User: A cysteine at the redox-active site is the signature residue of this target, a thioredoxin from Halobacteriales. How does a nanobody meet the surface around it?

Target: MTVPELEELVEAEPAVLAEFYSRSCPACDAQEPILGGVAREYEGVVAMVDPGEDFSALSEYGIRSTPSFVRFEEGEPAGTLADGVVGADRLLEFARTGAN

Starting nanobody: EVQLVESGGGLVQAGGSLRLSCAASGFTFRIDETTWYRQAPGKEREWVAAIDSYGNTDYADSVKGRFTISRDNSKNTVYLQMNSLKPEDTAVYYCNVMWYDRGLSLNFYWGQGTQVTVSS

Co-folded model of the target and the binder:
């Protein structure tokens, strides 16, 4: 989805885990099946966001690499996680609690 | 500390030329690609030109034949030579550097921008 679509989603849903990804990003490719597993288990909504060429949105959320994750709570950003390919257990804990 | 500083902007008459510089310092990783973007007031940021670590270049159709991107590895600096400038080239010009880390994550860093104003 796009950044404007994410902004609409976070206003509509109480809890969102957003992945910011890039094309031509091997770590993002490796992350995708793991994120699919998290999406099936996580209580909130999981979104895959391609910021495209809108890097000011990445700056707004403090994102300097992909893949990166932002946790949203009640429409507000509530934490960021970026550490290459993130395993399912760690990502799920981050989505639920903000724990890094 | 990582820094990326654009310079060389200014006011120029239509048909004129400017050379922008994007000087990188404090990077401990090899930069894989440097890209120029521009953003005019009220418009979305537009991709302009790119150069990779092998010297391959690519250009937006709107600037092909007028702009040339180049790199001086000894100065860790990328240049954008802008010839035959038009009023529609007026924008803030940003450089972006990109590199892959050992985990194959894509990393990037933006400069602060330099203003280019082309008068008719």
């Amino acid at each position: 989805m796009t950044v404007p679509e994410l902004e609409e989603l976070v206003e509509a849903e109480p809890a969102v885990l957003a992945e910011f990804y890039s094309r031509s990003c091997p770590a993002c490719d490796a992350q995708e099946p793991i994120l699919g597993g998290v999406a099936r288990e996580y209580e909130g909504v999981v979104a895959m966001v391609d910021p495209g060429e809108d890097f000011s949105a990445l700056s707004e959320y403090g994102i300097r690499s992909t893949p990166s994750f932002v946790r949203f709570e009640e429409g507000e950003p509530a934490g960021t996680l970026a550490d290459g390919v993130v395993g399912a257990d760690r990502l799920l804990e981050f989505a639920r609690t903000g724990a890094n | 500390e990582v820094q990326l500083v654009e310079s060389g902007g200014g006011l120029v008459q239509a048909g004129g030329s400017l050379r922008l510089s994007c000087a990188a310092s404090g990077f401990t990783f090899r930069i894989d690609e440097t890209t120029w973007y521009r953003q005019a007031p009220g418009k979305e940021r537009e991709w302009v030109a790119a150069i990779d670590s092998y010297g391959n270049t690519d250009y937006a159709d709107s600037v092909k034949g007028r702009f040339t991107i180049s790199r001086d590895n000894s100065k860790n600096t990328v240049y954008l030579q802008m010839n035959s400038l038009k009023p529609e080239d007026t924008a803030v010009y940003y450089c972006n550097v990109m590199w892959y880390d050992r985990g194959l994550s894509l990393n990037f860093y933006w400069g602060q921008g330099t203003q280019v104003t082309v008068s008719s």

Reply: Everything said here about structure and binding comes from computed predictions, not measurements. Numbering runs sequentially along each chain, without an antibody scheme.

The nanobody mainly uses its CDR3 loop. Its Leu106 rests on that target cysteine, Cys25, while Tyr100 and Leu104 lie against the target's Pro26. Tyr100 also hydrogen-bonds to the target's Ser24 backbone. Phe108 covers the target's Phe55, Leu58, Ile63, Arg64 and Ser65, and framework Trp110 also meets Phe55. The backbones of Leu104, Leu106 and Phe108 hydrogen-bond to those of target Ala27, Thr66 and Arg64, respectively.

User: With that as the working design, what do R30S in CDR1 and L104G, S105P and N107G in CDR3 do?

Reply: The predicted effect is strongly negative. No reliable pose emerges, so new contacts are unknown. Arg30 has no steady contact to lose, and Ser105 and Asn107 only graze the target. Two glycines and a proline may unsettle the stretch that supplies the backbone bonds.

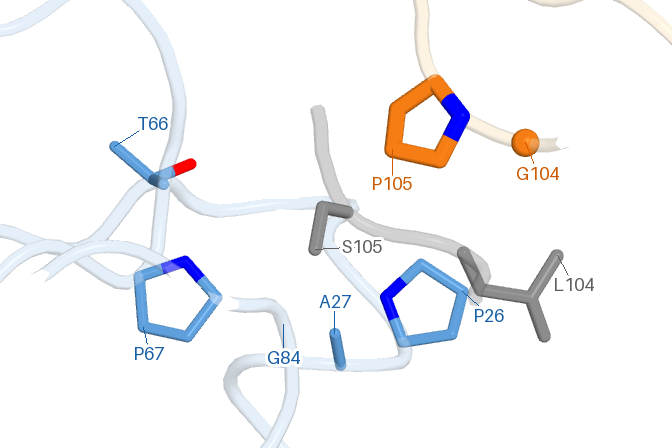
S105P and L104G overlaid on the earlier pose near target Pro26, Ala27 and Thr66, with old side chains gray, new ones orange and target residues blue. Each close-up shows one of several predicted models, with close polar atoms joined by dashes; only those that persist from model to model count as bonds in the text.

User: How about Y100W, L104H, N107Q and F108L?

Reply: This candidate scores far below the working design, with no trustworthy placement. Both side chains on the target's Pro26 change while the one over its Leu58 and Ile63 shrinks, so no single change can be blamed.

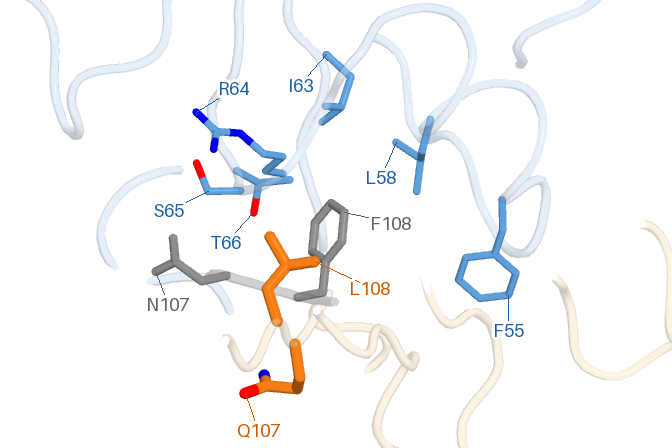
F108L and N107Q beside target Phe55, Leu58, Ile63 and Arg64.

User: And Y100S, G103I and F108Q?

Reply: It is predicted to bind much more weakly, and its pose is uncertain. Small or polar side chains replace two contacting rings, plausibly giving up hydrophobic burial at both ends of the site. Isoleucine also restricts the loop where Gly103 skims the target's Ala27.

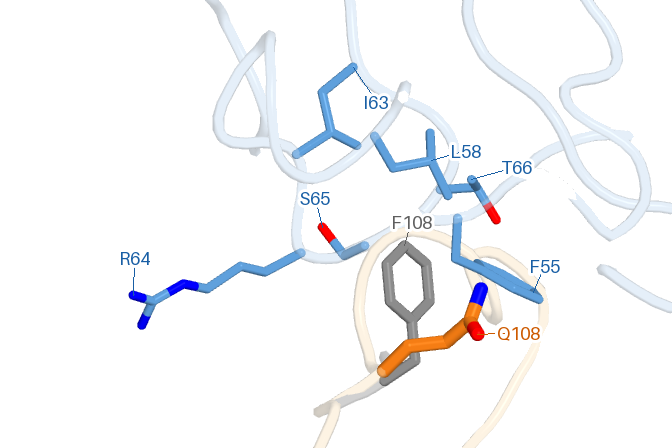
F108Q overlaid on the earlier pose near target Phe55, Leu58 and Ile63.

User: What happens with L104G, S105I and N107L?

Reply: The candidate underperforms in silico. Leucine's contact with target Pro26 is removed, and two marginal polar residues become hydrophobic. With no dependable pose, nothing shows that they find anything to pack against.

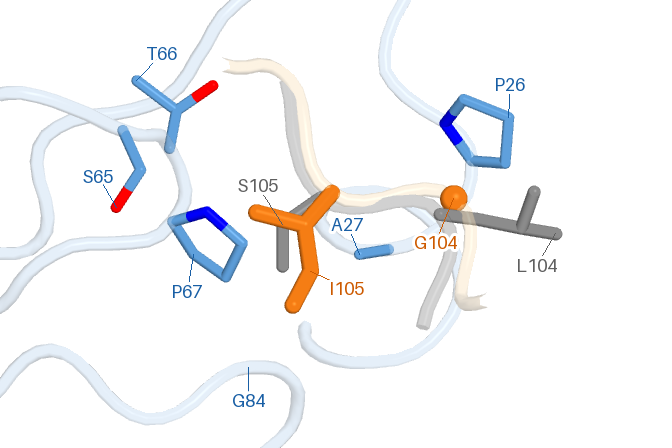
S105I and L104G near target Pro26, Ala27 and Thr66.

User: What about Y100F, L104G and S105A?

Reply: It scores about level with the working design, which stays. Phe100 lacks the hydroxyl and loses the bond to target Ser24, but touches Cys25 as well as Pro26. Gly104 gives up Pro26 yet keeps its backbone bond to target Ala27, and Ala105 remains peripheral. In this combination, the hydroxyl and the leucine side chain appear dispensable.

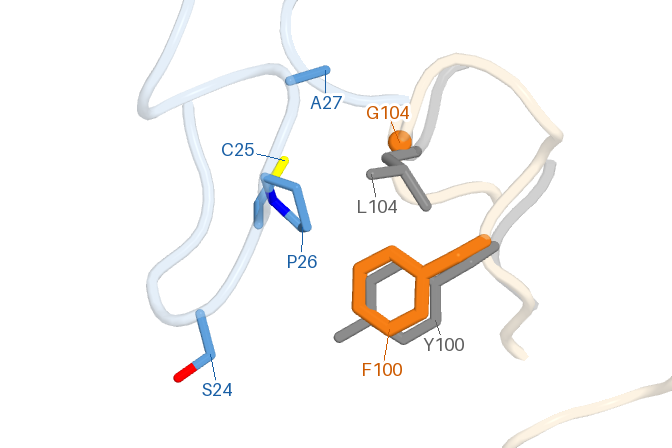
Y100F and L104G beside target Ser24, Cys25, Pro26 and Ala27.

User: How do Y100K, S105N and N107M fare?

Reply: Here the predicted effect is negative, and the placement is unresolved. A flexible, charged lysine is probably a poor substitute for a flat ring against the target's Pro26, though the two changes at lightly touching positions may contribute.

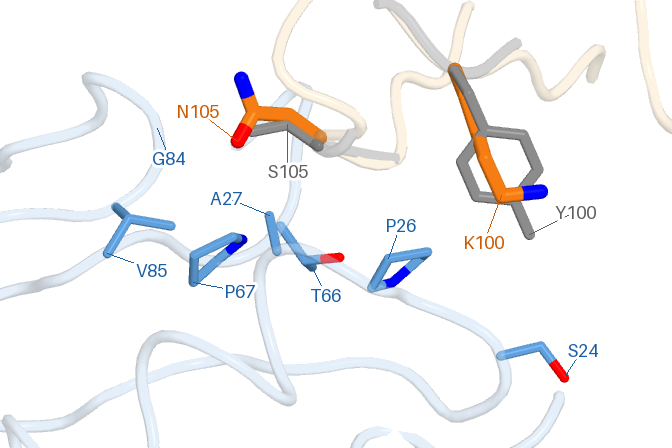
S105N and Y100K near target Ser24, Pro26, Ala27 and Thr66.

User: What of E33R in CDR1 with M98E in CDR3?

Reply: This pair is predicted to bind more tightly and becomes the working design. Neither position touches the target steadily before or after, so the contacts do not explain the gain. In this model, Phe108 reaches target Thr66 instead of Phe55, and Tyr100 also leans on target Ser24.

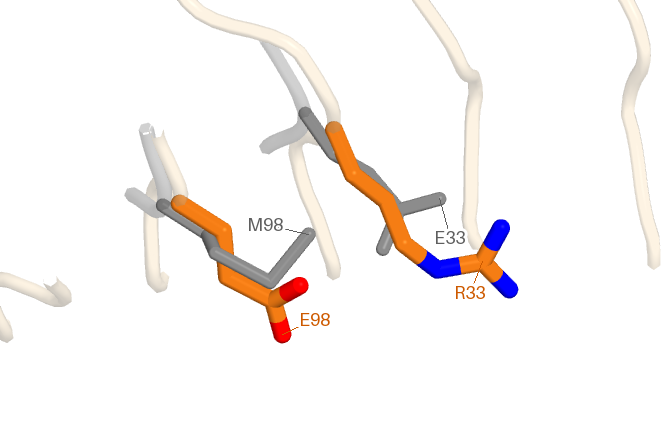
M98E and E33R, with no target residue close enough to be drawn.

User: From there, what do L104F, S105Y and F108W do?

Reply: They score far below the working design, and no convincing pose is found. All three add bulk. Tryptophan may not fit where Phe108 lies over target Leu58 and Ile63, or the other rings may crowd the area around target Pro26 and Ala27.

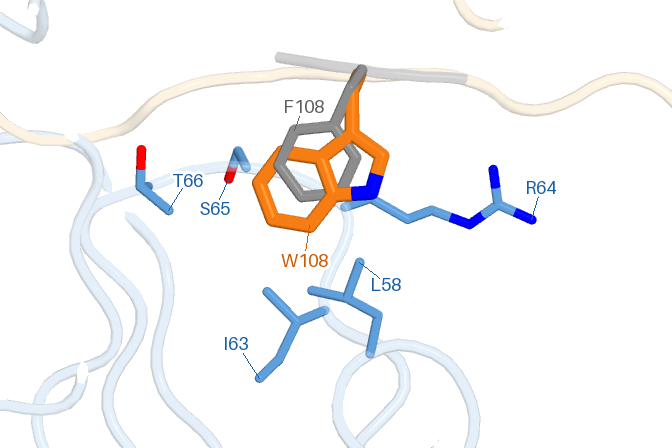
F108W overlaid on the earlier pose near target Leu58, Ile63 and Arg64.

User: And S105G with F108Y?

Reply: Binding is predicted to be much weaker, with the pose in doubt. Tyrosine could push a hydroxyl toward the target's nonpolar Leu58 and Ile63, where it would be costly to bury. Glycine could also loosen the loop between two backbone bonds.

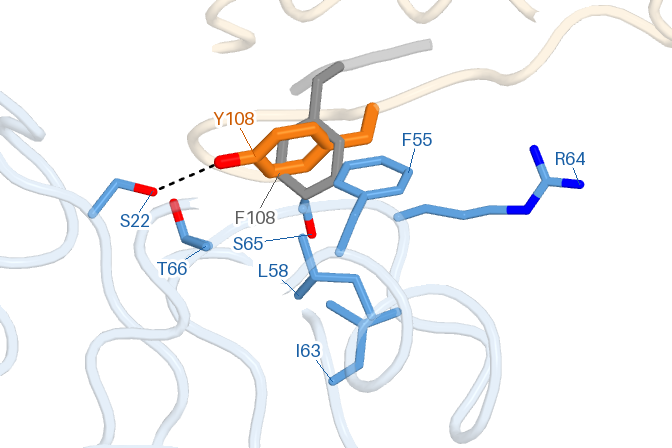
F108Y beside target Ser22, Phe55, Leu58 and Ile63.

User: How about Y100H, L104F, N107W and F108H?

Reply: This set underperforms badly in silico and has no settled pose. Histidine keeps a ring at the positions facing target Pro26 and Leu58, but a smaller, more polar one. The larger residues at 104 and 107 prevent a clean reading of that swap.

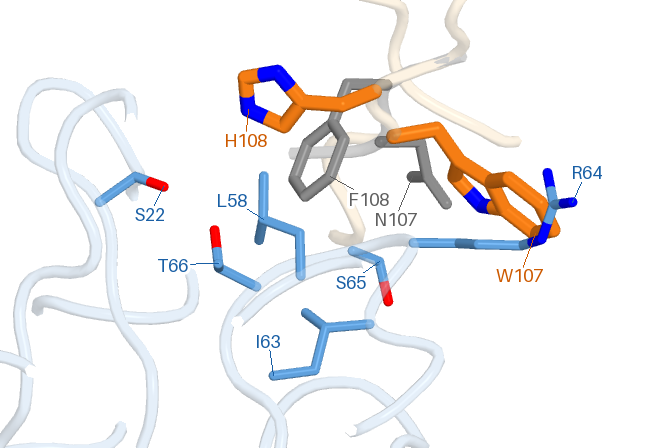
F108H and N107W overlaid on the earlier pose near target Leu58, Arg64 and Ser65.

User: What do L106I and Y109L do?

Reply: Their predicted effect is sharply negative, leaving no credible pose. Leu106 touches target Cys25 and bonds to the Thr66 backbone, whereas Tyr109 only brushes target Arg64. Isoleucine branches closer to the main chain and might disturb that arrangement, though Tyr109 could also be supporting the loop.

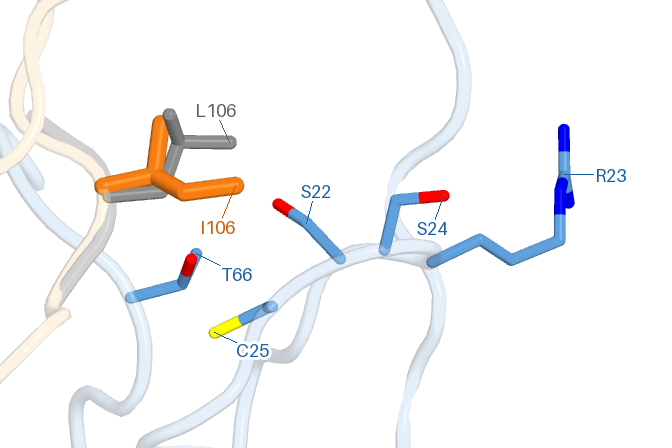
L106I near target Ser24, Cys25 and Thr66.

User: And L106N with N107D?

Reply: The candidate falls far below the working design's score, without a reliable placement. Asparagine is close to leucine in size but polar, so it may suit target Cys25 poorly. Aspartate adds a charge near the target's Arg64, but there is no dependable evidence of a salt bridge.

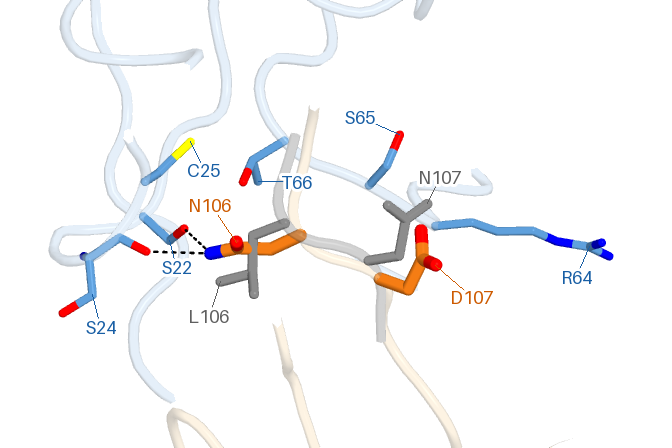
L106N and N107D beside target Cys25, Arg64 and Thr66.

User: What happens with L104F and S105Q?

Reply: Much weaker binding is predicted, and the new contacts cannot be read. Both side chains grow next to the backbone bond with target Ala27. Ser105 only grazes that residue and the target's Thr66, Pro67 and Gly84, but light contact need not mean room for a long side chain.

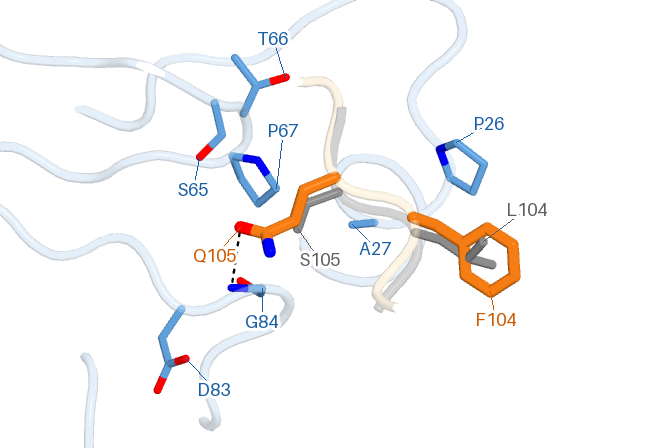
S105Q and L104F near target Pro26, Ala27, Pro67 and Gly84.

User: How do L106T, F108L and Y109K fare?

Reply: They heavily underperform the working design in silico, with no clear pose. The side chains on target Cys25 and Leu58 both shrink, and a charge replaces the neighbouring ring. Lost packing is a plausible cause, but the three effects cannot be separated.

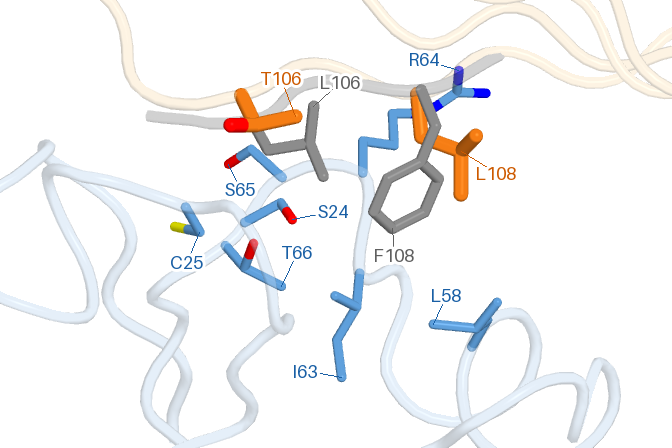
F108L and L106T overlaid on the earlier pose near target Cys25, Leu58 and Thr66.

User: What about L104M, S105Y, N107H and F108D?

Reply: The predicted effect is strongly negative, and placement is uncertain. Aspartate puts a charge where Phe108 covers target Leu58 and Ile63, which is likely unfavourable even with the target's Arg64 nearby. Tyrosine at 105 may add crowding.

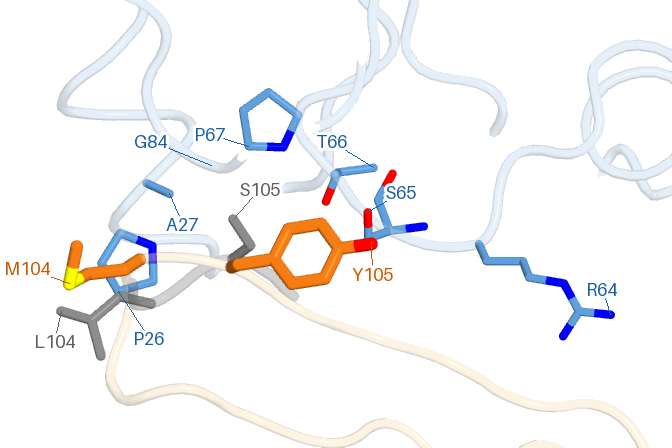
L104M and S105Y overlaid on the earlier pose near target Pro26, Ala27 and Thr66.

User: And L104I with L106I?

Reply: This candidate scores far lower and yields no trustworthy pose. Size and hydrophobicity are preserved at the positions touching target Pro26 and Cys25. That points to shape, since both residues now branch right beside backbones that hydrogen-bond to the target.

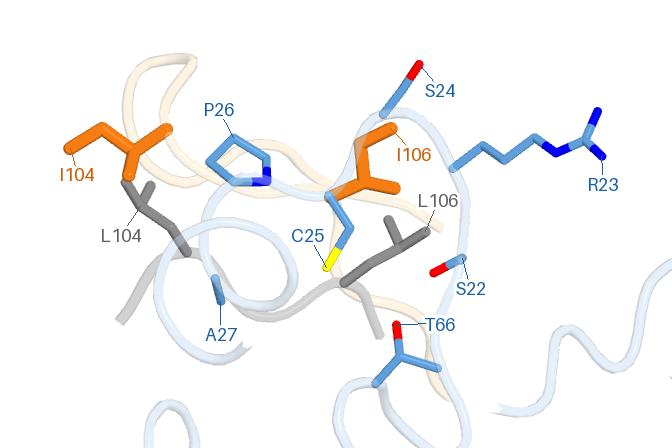
L106I and L104I beside target Cys25, Pro26, Ala27 and Thr66.

User: What do N96L, Y100F and L104G do?

Reply: Together they outperform the working design in silico and are carried forward. At the base of CDR3, Asn96 has no steady contact, whereas Leu96 packs against the target's Phe55. Phe100 loses the hydrogen bond but covers target Ser24, Cys25 and Pro26. Gly104 drops Pro26 and retains its Ala27 bond, and Phe108 again reaches Phe55.

Since Y100F and L104G are about neutral alongside S105A, the new hydrophobic contact is a tempting explanation. The backgrounds differ, however, so N96L is not isolated.

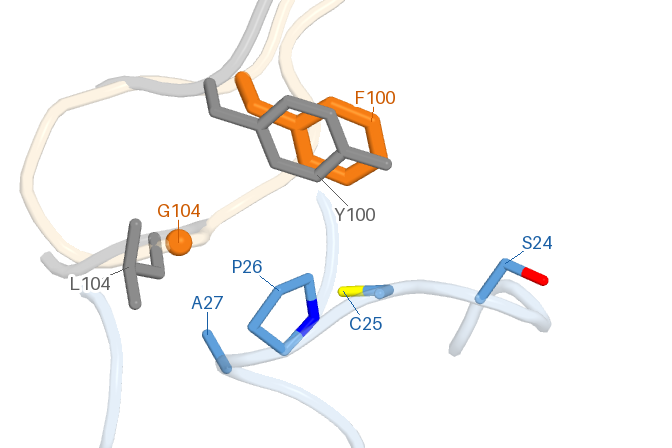
Y100F and L104G beside target Ser24, Cys25, Pro26 and Ala27.

User: What about Y54G in CDR2 with R102D, S105V and F108L in CDR3?

Reply: The candidate is predicted to bind more tightly and becomes the working design. Nanobody positions 54 and 102 make no steady contact before or after. Val105 turns serine's glancing touch into packing on target Ala27. Leu108 lets go of target Leu58, Ile63 and Ser65 but keeps Phe55 and Arg64, including the backbone bond.

In the framework, Tyr37 gains target Ser56 and Trp47 gains target Asp54, while Trp110 leaves Phe55. This suggests a slightly different seating. F108L also appears in two much poorer candidates, so its value may depend on the surrounding changes.

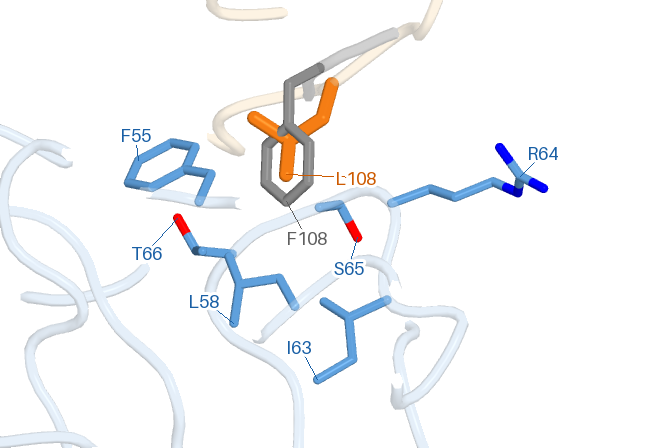
F108L beside target Phe55, Leu58, Ile63 and Arg64.

User: Which design comes out best, and what does this target want?

Reply: The best is that last candidate, which carries E33R, Y54G, N96L, M98E, Y100F, R102D, L104G, S105V and F108L. It scores far above the start, though its predicted interface is only moderately confident.

Final nanobody: EVQLVESGGGLVQAGGSLRLSCAASGFTFRIDRTTWYRQAPGKEREWVAAIDSGGNTDYADSVKGRFTISRDNSKNTVYLQMNSLKPEDTAVYYCLVEWFDDGGVLNLYWGQGTQVTVSS

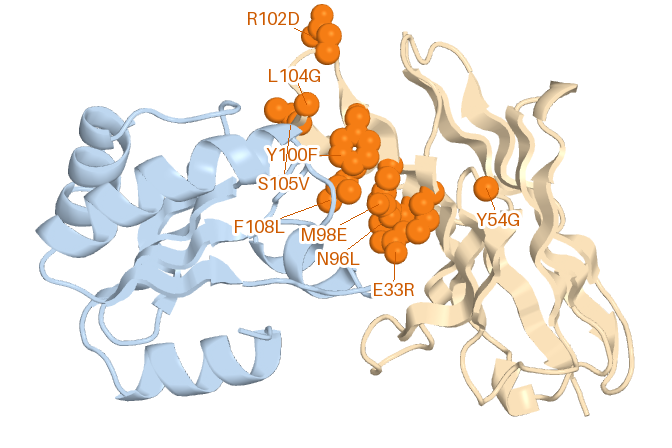
The final complex, with the target pale blue, the nanobody pale orange and side chains that differ from the start as orange spheres.

The predictions favor a CDR3 whose backbone at 104, 106 and 108 bonds to target Ala27, Thr66 and Arg64. They favor mostly hydrophobic cover for target Phe55, supplied in the end by Leu96, Leu106 and Leu108, with Glu98 alongside. Position 100 suits phenylalanine or tyrosine against the target's Pro26, 104 can be glycine, and 105 accepts a compact residue such as valine against Ala27. Framework Tyr37, Arg45, Trp47 and Trp110 extend the contact around target Asp54 to Ser59, with Tyr37 bonding to the Phe55 backbone. Nanobody Asp58 near target Glu53 remains a possible repulsion.

The predictions discourage replacing Leu106, even with isoleucine, putting polar or larger residues at 108, and adding bulk at 104 and 105. Each of those warnings comes from combined changes, so none is established for a single residue.